The binder covers a mostly helical surface of a NIPSNAP domain-containing protein from Xanthobacteraceae, where hydrophobic side chains sit among polar and charged ones. No binding was measured; every structure and outcome here came from a prediction model.

Target: MIVEERTYILHTYASVNEYLAIYASEGLPVQLEVLGGFLGYFSTEIGVQNQLVHLWGYENLEVRRERRAKLAQQPAWQACLKKIRPMIMTMENRIMIPTAFSPLPGALMHRADPS

Starting antibody Fv: VH: EVQLQESGPSLVKPSQTLSLTCSVTGDSITNYFWSWIRKFPGNKLEYMGYIDILGNAHYHPSLKSRISITRDTSKNQHYLQLSSVTTEDTATYYCANLLGKYWGEGTLVTVSA VL: DIVLTQSPATLSVTPGDSVSLSCRASQSISSSLHWYQQKSHESPRLLIKYVDERLSGIPSRFSGSGSGTDFTLSINSVETEDFGMYFCQQTYSSPRTFGGGTKLEIK

The predicted pose of the binder on its target:
């Protein structure tokens, strides 16, 4: 099992609240259905401003590749990206291995849609 | 384990409002998108709509003028209301999560004078 | 609305047979097709999402294939518990729609 951490920094002229409103309504449902394994989505209170951090679990890198390829084909996801991508200044990711004591309950892995 | 149960009247008169409740146990309803689906006589399934994680509802265009999907997070319930019903609304009604891993047992609603 | 056409309407088989159920979309739906099973007096059960991703707990005798407009659910060596209705669903565009179903019954 792997966990992908994705980190976005929005442009200083972009609103984090506006981004999250669009994403929650138009993007998140598509990602939950296609990707599954949603672990959390966070805005940074103290530290790098306009930063978002979100976490996704996959069985392995091959499953991740296949599901992200399917996501890229979704018209609803493409439409959401047209609205939010201009707001994003940088994107980074990390692929991490959960430790044995990571609290990754099955219910969190199945939120909104089975994965 | 997440479990769903529909409740409400089994008989509704034409022109009235059909009101159903989905009671959810095993997790908070704020952690899921919730759908209503109905099955007509003759095995035809119709996706009626869903409520998203923010509490905003999304409806089938043919039902938009007479459907309401809402939730009460304190009761861990979500609701279907369908106004101005006719005999063509006779169906088994199911609540489910967005892509349908979890389903209620279904409840038959008959619209008849 | 995207229409999903399932064929055949009824499929009569003997346990142990291998079968294929067809779902055809009125326009391309890419990979946004899902398969459900509904046994008599039960609620639907999601078997396969996004063409080929079998859900946890679903037997390996179930598999899905296809893309675009033509999709197939395959059942290798049908078992007695597999009899019932099978529905496809698309989530490519709103409104989400179901196919008319295929009844899998004992010969």
């Amino acid at each position: 099992m792997i966990v992908e951490e994705r980190t976005y920094i929005l442009h200083t002229y972009a609103s984090v609240n506006e981004y999250l409103a669009i994403y929650a309504s138009e993007g998140l449902p598509v990602q939950l259905e296609v990707l599954g394994g949603f672990l959390g989505y966070f805005s940074t209170e103290i530290g790098v401003q306009n930063q978002l951090v979100h976490l996704w679990g996959y069985e392995n890198l091959e499953v991740r590749r296949e599901r992200r390829a399917k996501l890229a084909q979704q018209p609803a996801w493409q439409a959401c990206l047209k609205k939010i991508r201009p707001m994003i200044m940088t994107m980074e990711n990390r692929i991490m291995i959960p430790t044995a004591f990571s609290p990754l309950p099955g219910a969190l892995m199945h939120r909104a849609d089975p994965s | 384990e997440v479990q769903l149960q529909e409740s409400g009247p089994s008989l509704v008169k034409p022109s009235q409002t059909l009101s159903l409740t989905c009671s959810v146990t095993g997790d908070s309803i704020t952690n899921y998108f919730w759908s209503w689906i109905r099955k007509f006589p003759g095995n035809k399934l119709e996706y009626m709509g869903y409520i998203d994680i923010l509490g905003n509802a999304h409806y089938h265009p043919s039902l938009k003028s007479r459907i309401s999907i809402t939730r009460d997070t304190s009761k861990n319930q979500h609701y279907l209301q369908l106004s101005s019903v006719t005999t063509e609304d006779t169906a088994t009604y199911y609540c489910a999560n967005l892509l349908g891993k979890y389903w209620g047992e279904g409840t038959l609603v008959t619209v008849s004078a | 609305d995207i229409v999903l056409t399932q064929s055949p309407a009824t499929l009569s088989v003997t346990p142990g047979d291998s079968v294929s159920l067809s779902c055809r979309a009125s326009q391309s739906i890419s990979s946004s097709l899902h398969w459900y099973q509904q046994k008599s007096h039960e609620s639907p059960r999601l078997l396969i999402k996004y063409v080929d991703e079998r859900l946890s707990g679903i037997p390996s005798r179930f598999s899905g294939s296809g893309s675009g407009t033509d999709f197939t659910l395959s059942i290798n060596s049908v078992e007695t518990e597999d009899f019932g209705m099978y529905f496809c669903q698309q989530t490519y565009s709103s409104p989400r729609t179901f196919g008319g179903g295929t009844k899998l019954e004992i010969k």

Numbering is sequential along each chain. Binder residues carry VH or VL, and unprefixed residues are the target's. Each mutant was built on, and compared with, the incumbent, the best design so far. The starting Fv could not be placed reliably on the target, so its residues had no dependable contacts.

The first mutant was VL R96S, which removed a long, positive side chain from CDR-L3. It seemed to diminish predicted affinity. The pose stayed uncertain, leaving no contacts to explain the drop.

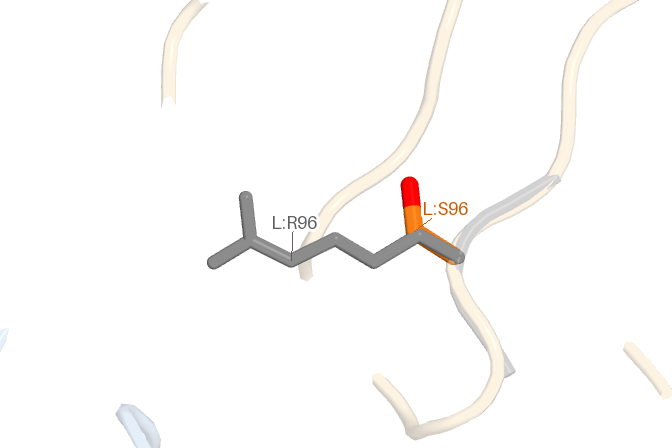
VL R96S, with the old binder laid onto the new pose and no target residue near enough to draw; close-ups show old side chains gray, new ones orange and target residues blue. Dashes in these pictures mark polar contacts in a single prediction; some don't hold up in repeat predictions, and the text doesn't count them.

VH Y32F+F33Y moved a hydroxyl between neighboring CDR-H1 rings, neither with known partners. It probably left the modelled binding about as tight, and was not kept. A pose did emerge: VH Y33 hydrogen-bonded to the backbone of A24 and lay against L28, P29 and L32, while VH F32 held no lasting contact.

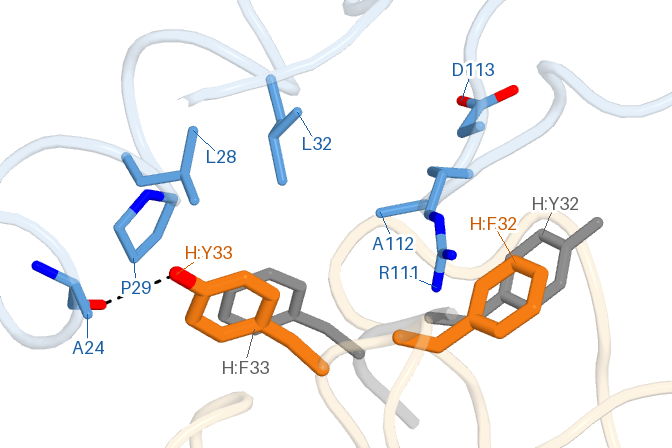
VH Y32F+F33Y near A24, L28, P29 and L32.

VH L54I+VL R96K made conservative swaps in CDR-H2 and CDR-L3, again without established contacts. Predicted affinity worsened. The Fv remained unplaced, so neither edit could be singled out.

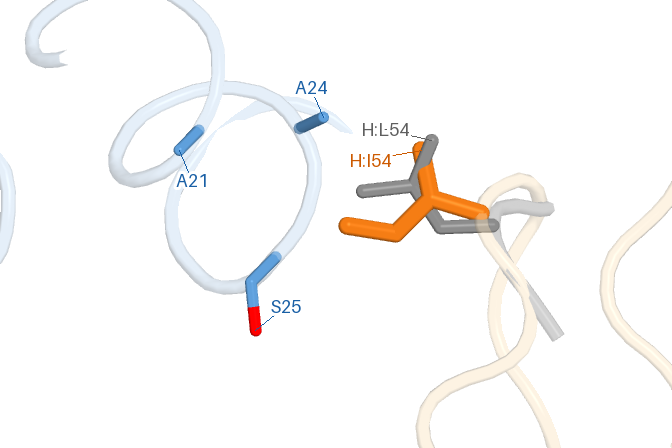
VH L54I near A21, A24 and S25.

VH Y32F+L99F+VL S30G removed a CDR-H1 hydroxyl, enlarged a CDR-H3 residue and dropped a CDR-L1 side chain. The change seemed to hurt predicted binding. No trustworthy pose appeared to show why.

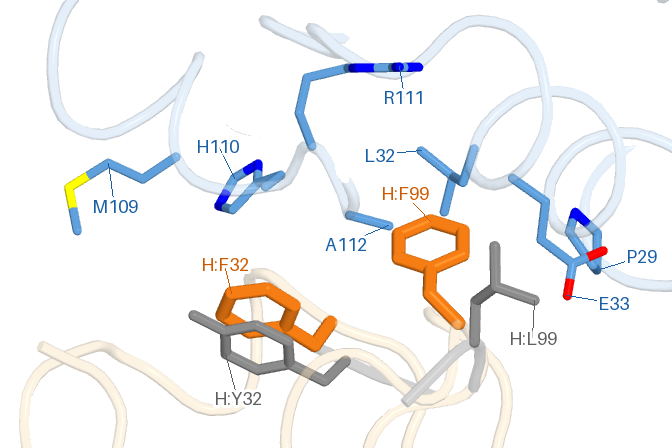
VH Y32F+L99F near P29, L32 and E33.

Next came VL V51A, trimming a CDR-L2 valine with no known partner. Computed binding weakened, and the docking was still too uncertain to interpret.

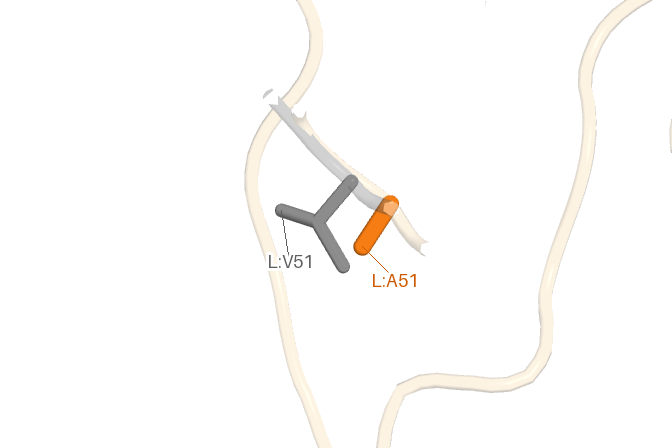
VL V51A, with no target residue near enough to draw.

VL S30H+S32T enlarged two CDR-L1 serines in the same unplaced Fv. After these edits, expected affinity was lower. There was again no settled interface to inspect.

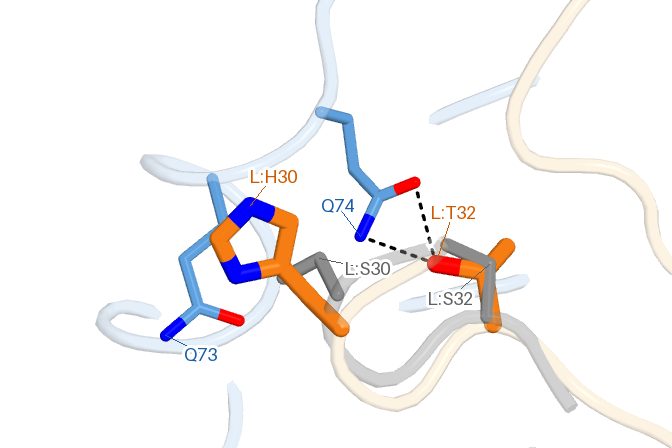
VL S30H+S32T near Q73 and Q74.

VH L99A+VL Y92S shrank one bulky residue in each CDR3, neither with defined contacts. This seemed to enhance predicted affinity greatly, and the mutant became the incumbent. VH A99 rested against E33, with its backbone hydrogen-bonded to D113. VL S92 touched P75 and formed a backbone-to-backbone hydrogen bond with A76. Backbone bonds need a close approach, which the larger side chains may have blocked, though the edits were never tested apart.

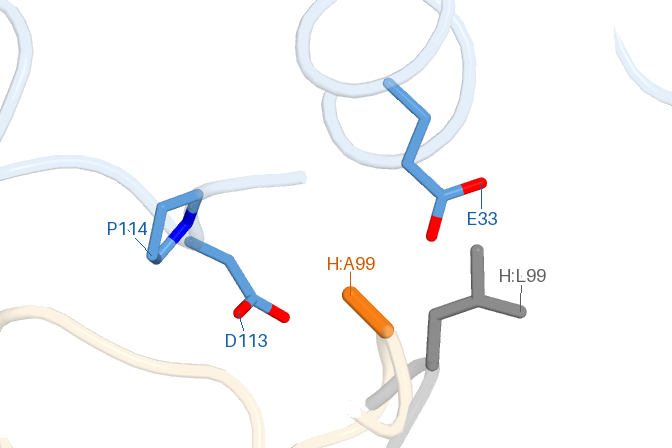
VH L99A near E33, D113 and P114, with the old binder laid onto the new pose.

VH A99R+VL Y50H replaced that alanine and a CDR-L2 tyrosine, which hydrogen-bonded to E33 and lay across E33, V34, K70 and Q74. The pair probably left the modelled Fv binding far less tightly. The pose was lost. Arginine might seem a natural partner for E33, but it may have lacked room, and histidine cannot match tyrosine's reach. Either could have been responsible.

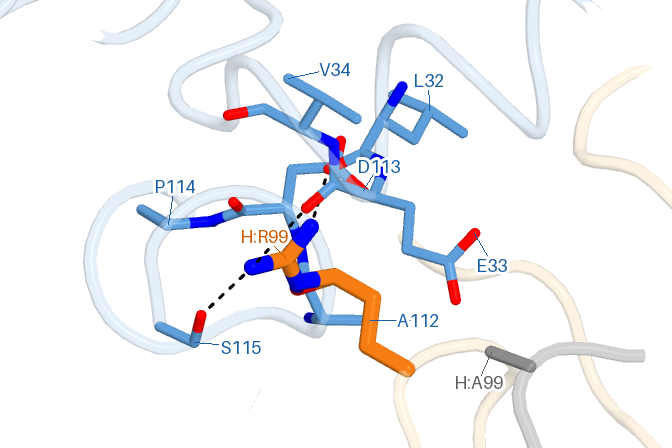
VH A99R near L32, E33, V34 and D113.

VH D27E+N97Y+VL E53Y altered three polar anchors. VH D27 had a salt bridge with R111, VH N97 a hydrogen bond to D113, and VL E53 a salt bridge with K70. Predicted affinity worsened sharply, and the docking became unreliable. Removing the negative charge facing K70 was a plausible cause, as was forcing a ring into CDR-H3.

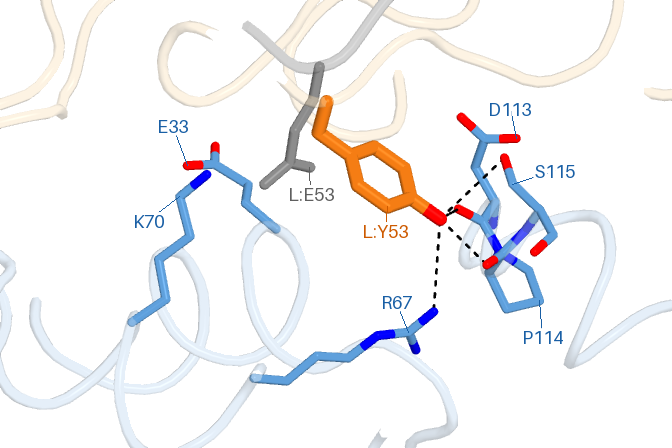
VL E53Y near E33, R67 and K70.

VH F33Y was then tried alone, on a phenylalanine that touched A24, L28, P29 and D113. The change seemed to help predicted binding and was carried forward. The tyrosine stayed against A24 and P29 and gained a hydrogen bond to the A24 backbone, although VH N97 lost its bond to D113. The likely benefit was a ring that could both cover a hydrophobic patch and donate a hydrogen bond, which phenylalanine cannot do.

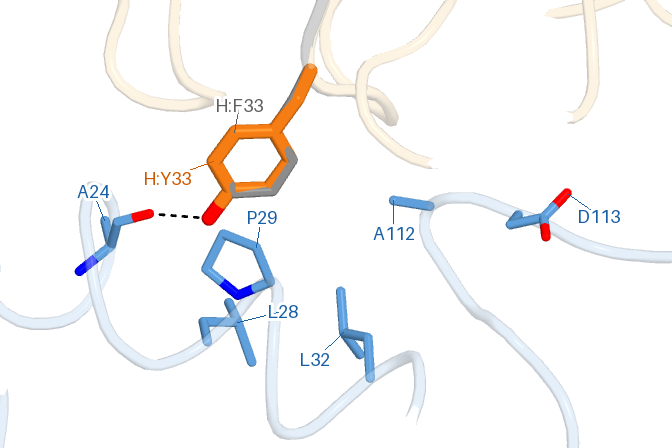
VH F33Y near A24, L28, P29 and L32.

VH Y32N+H58K replaced a tyrosine resting on P114 and a CDR-H2 histidine that touched and hydrogen-bonded to S25. Computed binding improved, and both edits joined the incumbent. VH K58 formed a salt bridge with E26, whereas VH N32 had no persistent partner. Elsewhere, VH D52 met S25 and VH K101 paired with D113, while VH Y50 lost a hydrogen bond to S25. A long, positive side chain reaching E26 was the most direct explanation, but it was not isolated.

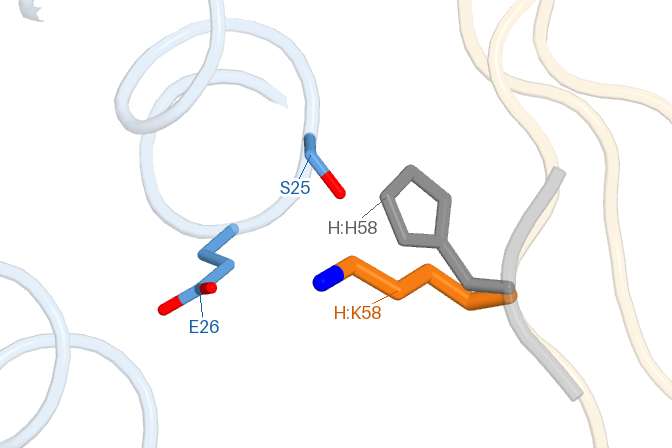
VH H58K near S25 and E26.

VL R54T changed a CDR-L2 arginine that made no regular contact with the target. Afterward, expected affinity was about the same, and the incumbent stayed. The threonine found no partner either, consistent with a position outside the interface.

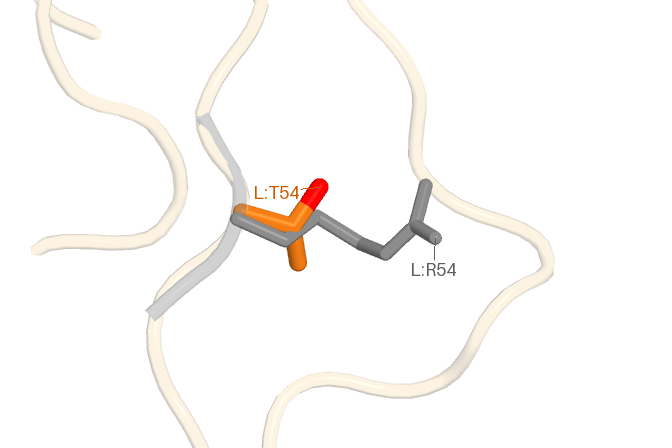
VL R54T, with no target residue near enough to draw.

VH Y33W+I53V+VL V51A enlarged the ring bonded to A24 and lying on P29, shortened an isoleucine that only grazed A24, and trimmed a valine with no stable contact. The combination seemed to enhance predicted affinity, and all three edits were kept. VH W33 retained the A24 backbone bond and spread over L28, P29 and L32. VH V53 still only brushed A24, VL A51 stayed clear, and the VH K101 salt bridge to D113 disappeared. Tryptophan plausibly helped by combining a donor with a broader hydrophobic face, though the credit could not be divided. VL V51A had scored worse alone in the starting Fv, so it may simply have been tolerated here.

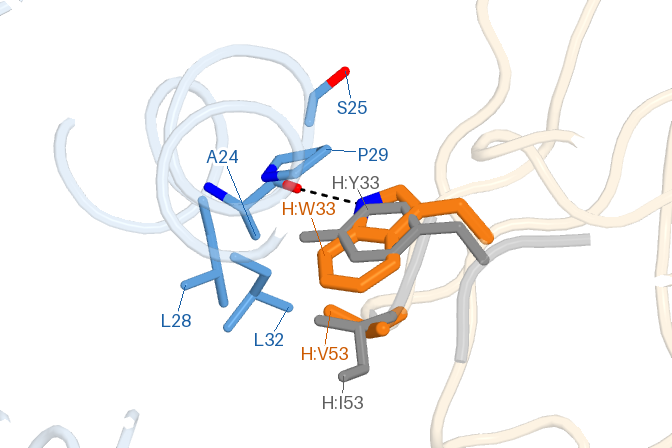
VH Y33W+I53V near A24, S25, L28, P29 and L32.

VL S31W+Y50R replaced a serine hydrogen-bonded to Q74 and the tyrosine spanning E33, V34, K70 and Q74. It probably left the modelled binder holding on far less tightly. VL W31 leaned on Q73 without the Q74 bond. VL R50 still touched E33 and V34 and bonded to the E33 backbone, but no longer met K70 or Q74. VH A99 also lost its E33 contact, and VL S30 and VL K49 lost their bonds to the Q73 and E33 backbones. The larger replacements seem to have disturbed a closely fitted polar network.

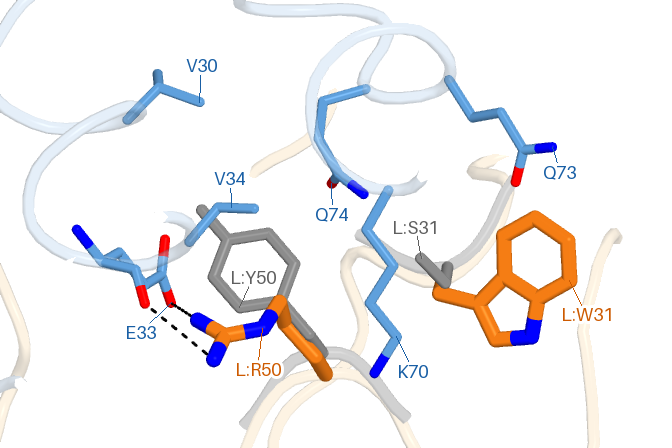
VL S31W+Y50R near E33, V34, K70, Q73 and Q74.

VH D52G+VL S30T+Y50H changed an aspartate resting against S25, a serine that touched P75 and bonded to the Q73 backbone, and the same CDR-L2 tyrosine. Predicted affinity fell steeply. No reliable pose survived. Histidine had now appeared at VL position 50 in two such collapses, which cast suspicion on it without clearing the other edits.

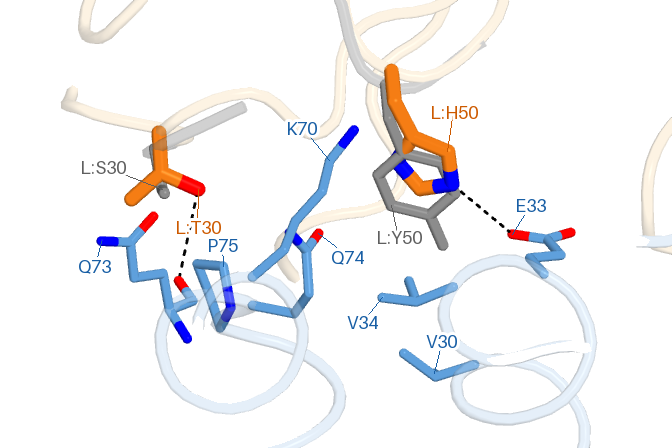
VL S30T+Y50H near E33, V34, K70, Q74 and P75.

VH D52E+VL Y50T lengthened the aspartate beside S25 and swapped the tyrosine over E33 and V34 for a small hydroxyl residue. The change seemed to hurt predicted binding badly. The Fv again lost its placement. Threonine probably could not supply the ring's coverage or reach, although the glutamate may also have fitted poorly.

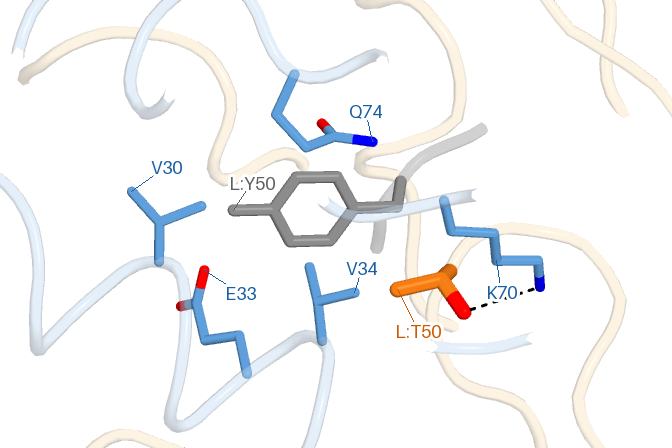
VL Y50T near V30, E33, V34, K70 and Q74.

The best design overall carried VH Y32N+F33W+I53V+H58K+L99A and VL V51A+Y92S. It had a confidently modelled interface and was predicted to bind far better than the start.

Final Fv: VH: EVQLQESGPSLVKPSQTLSLTCSVTGDSITNNWWSWIRKFPGNKLEYMGYIDVLGNAKYHPSLKSRISITRDTSKNQHYLQLSSVTTEDTATYYCANLAGKYWGEGTLVTVSA VL: DIVLTQSPATLSVTPGDSVSLSCRASQSISSSLHWYQQKSHESPRLLIKYADERLSGIPSRFSGSGSGTDFTLSINSVETEDFGMYFCQQTSSSPRTFGGGTKLEIK

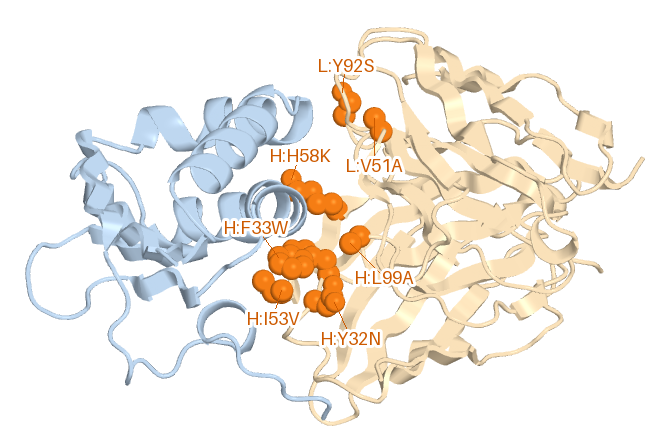
The final complex, with the target pale blue, the binder pale orange and side chains that differ from the start as orange spheres.

On the VH side, the predictions favored an aromatic hydrogen-bond donor at position 33, covering L28, P29 and L32 while bonding to the A24 backbone. Around it, VH L54 and VH L98 supplied hydrophobic contacts with A24 and P29, and VH Y50 and VH D52 met S25. VH K58 complemented E26, though it also sat near the like-charged K83.

On the VL side, they favored tyrosine at position 50, across E33, V34, K70 and Q74, with VL E53 pairing with K70 and framework VL K49 bonding to the E33 backbone. Small polar serines at VL 30, 31 and 32 suited Q73 and Q74. Small residues at VH 99 and VL 92 went with a close approach to E33, P75 and A76.

The predictions argued against bulk at those close-fitting positions, removing the acid opposite K70, and especially replacing VL Y50, since every mutant that did so fared far worse. All of those warnings came from combined edits, so they are inferences. Contacts with D113 in the target's tail looked dispensable, as predicted binding improved while they came and went.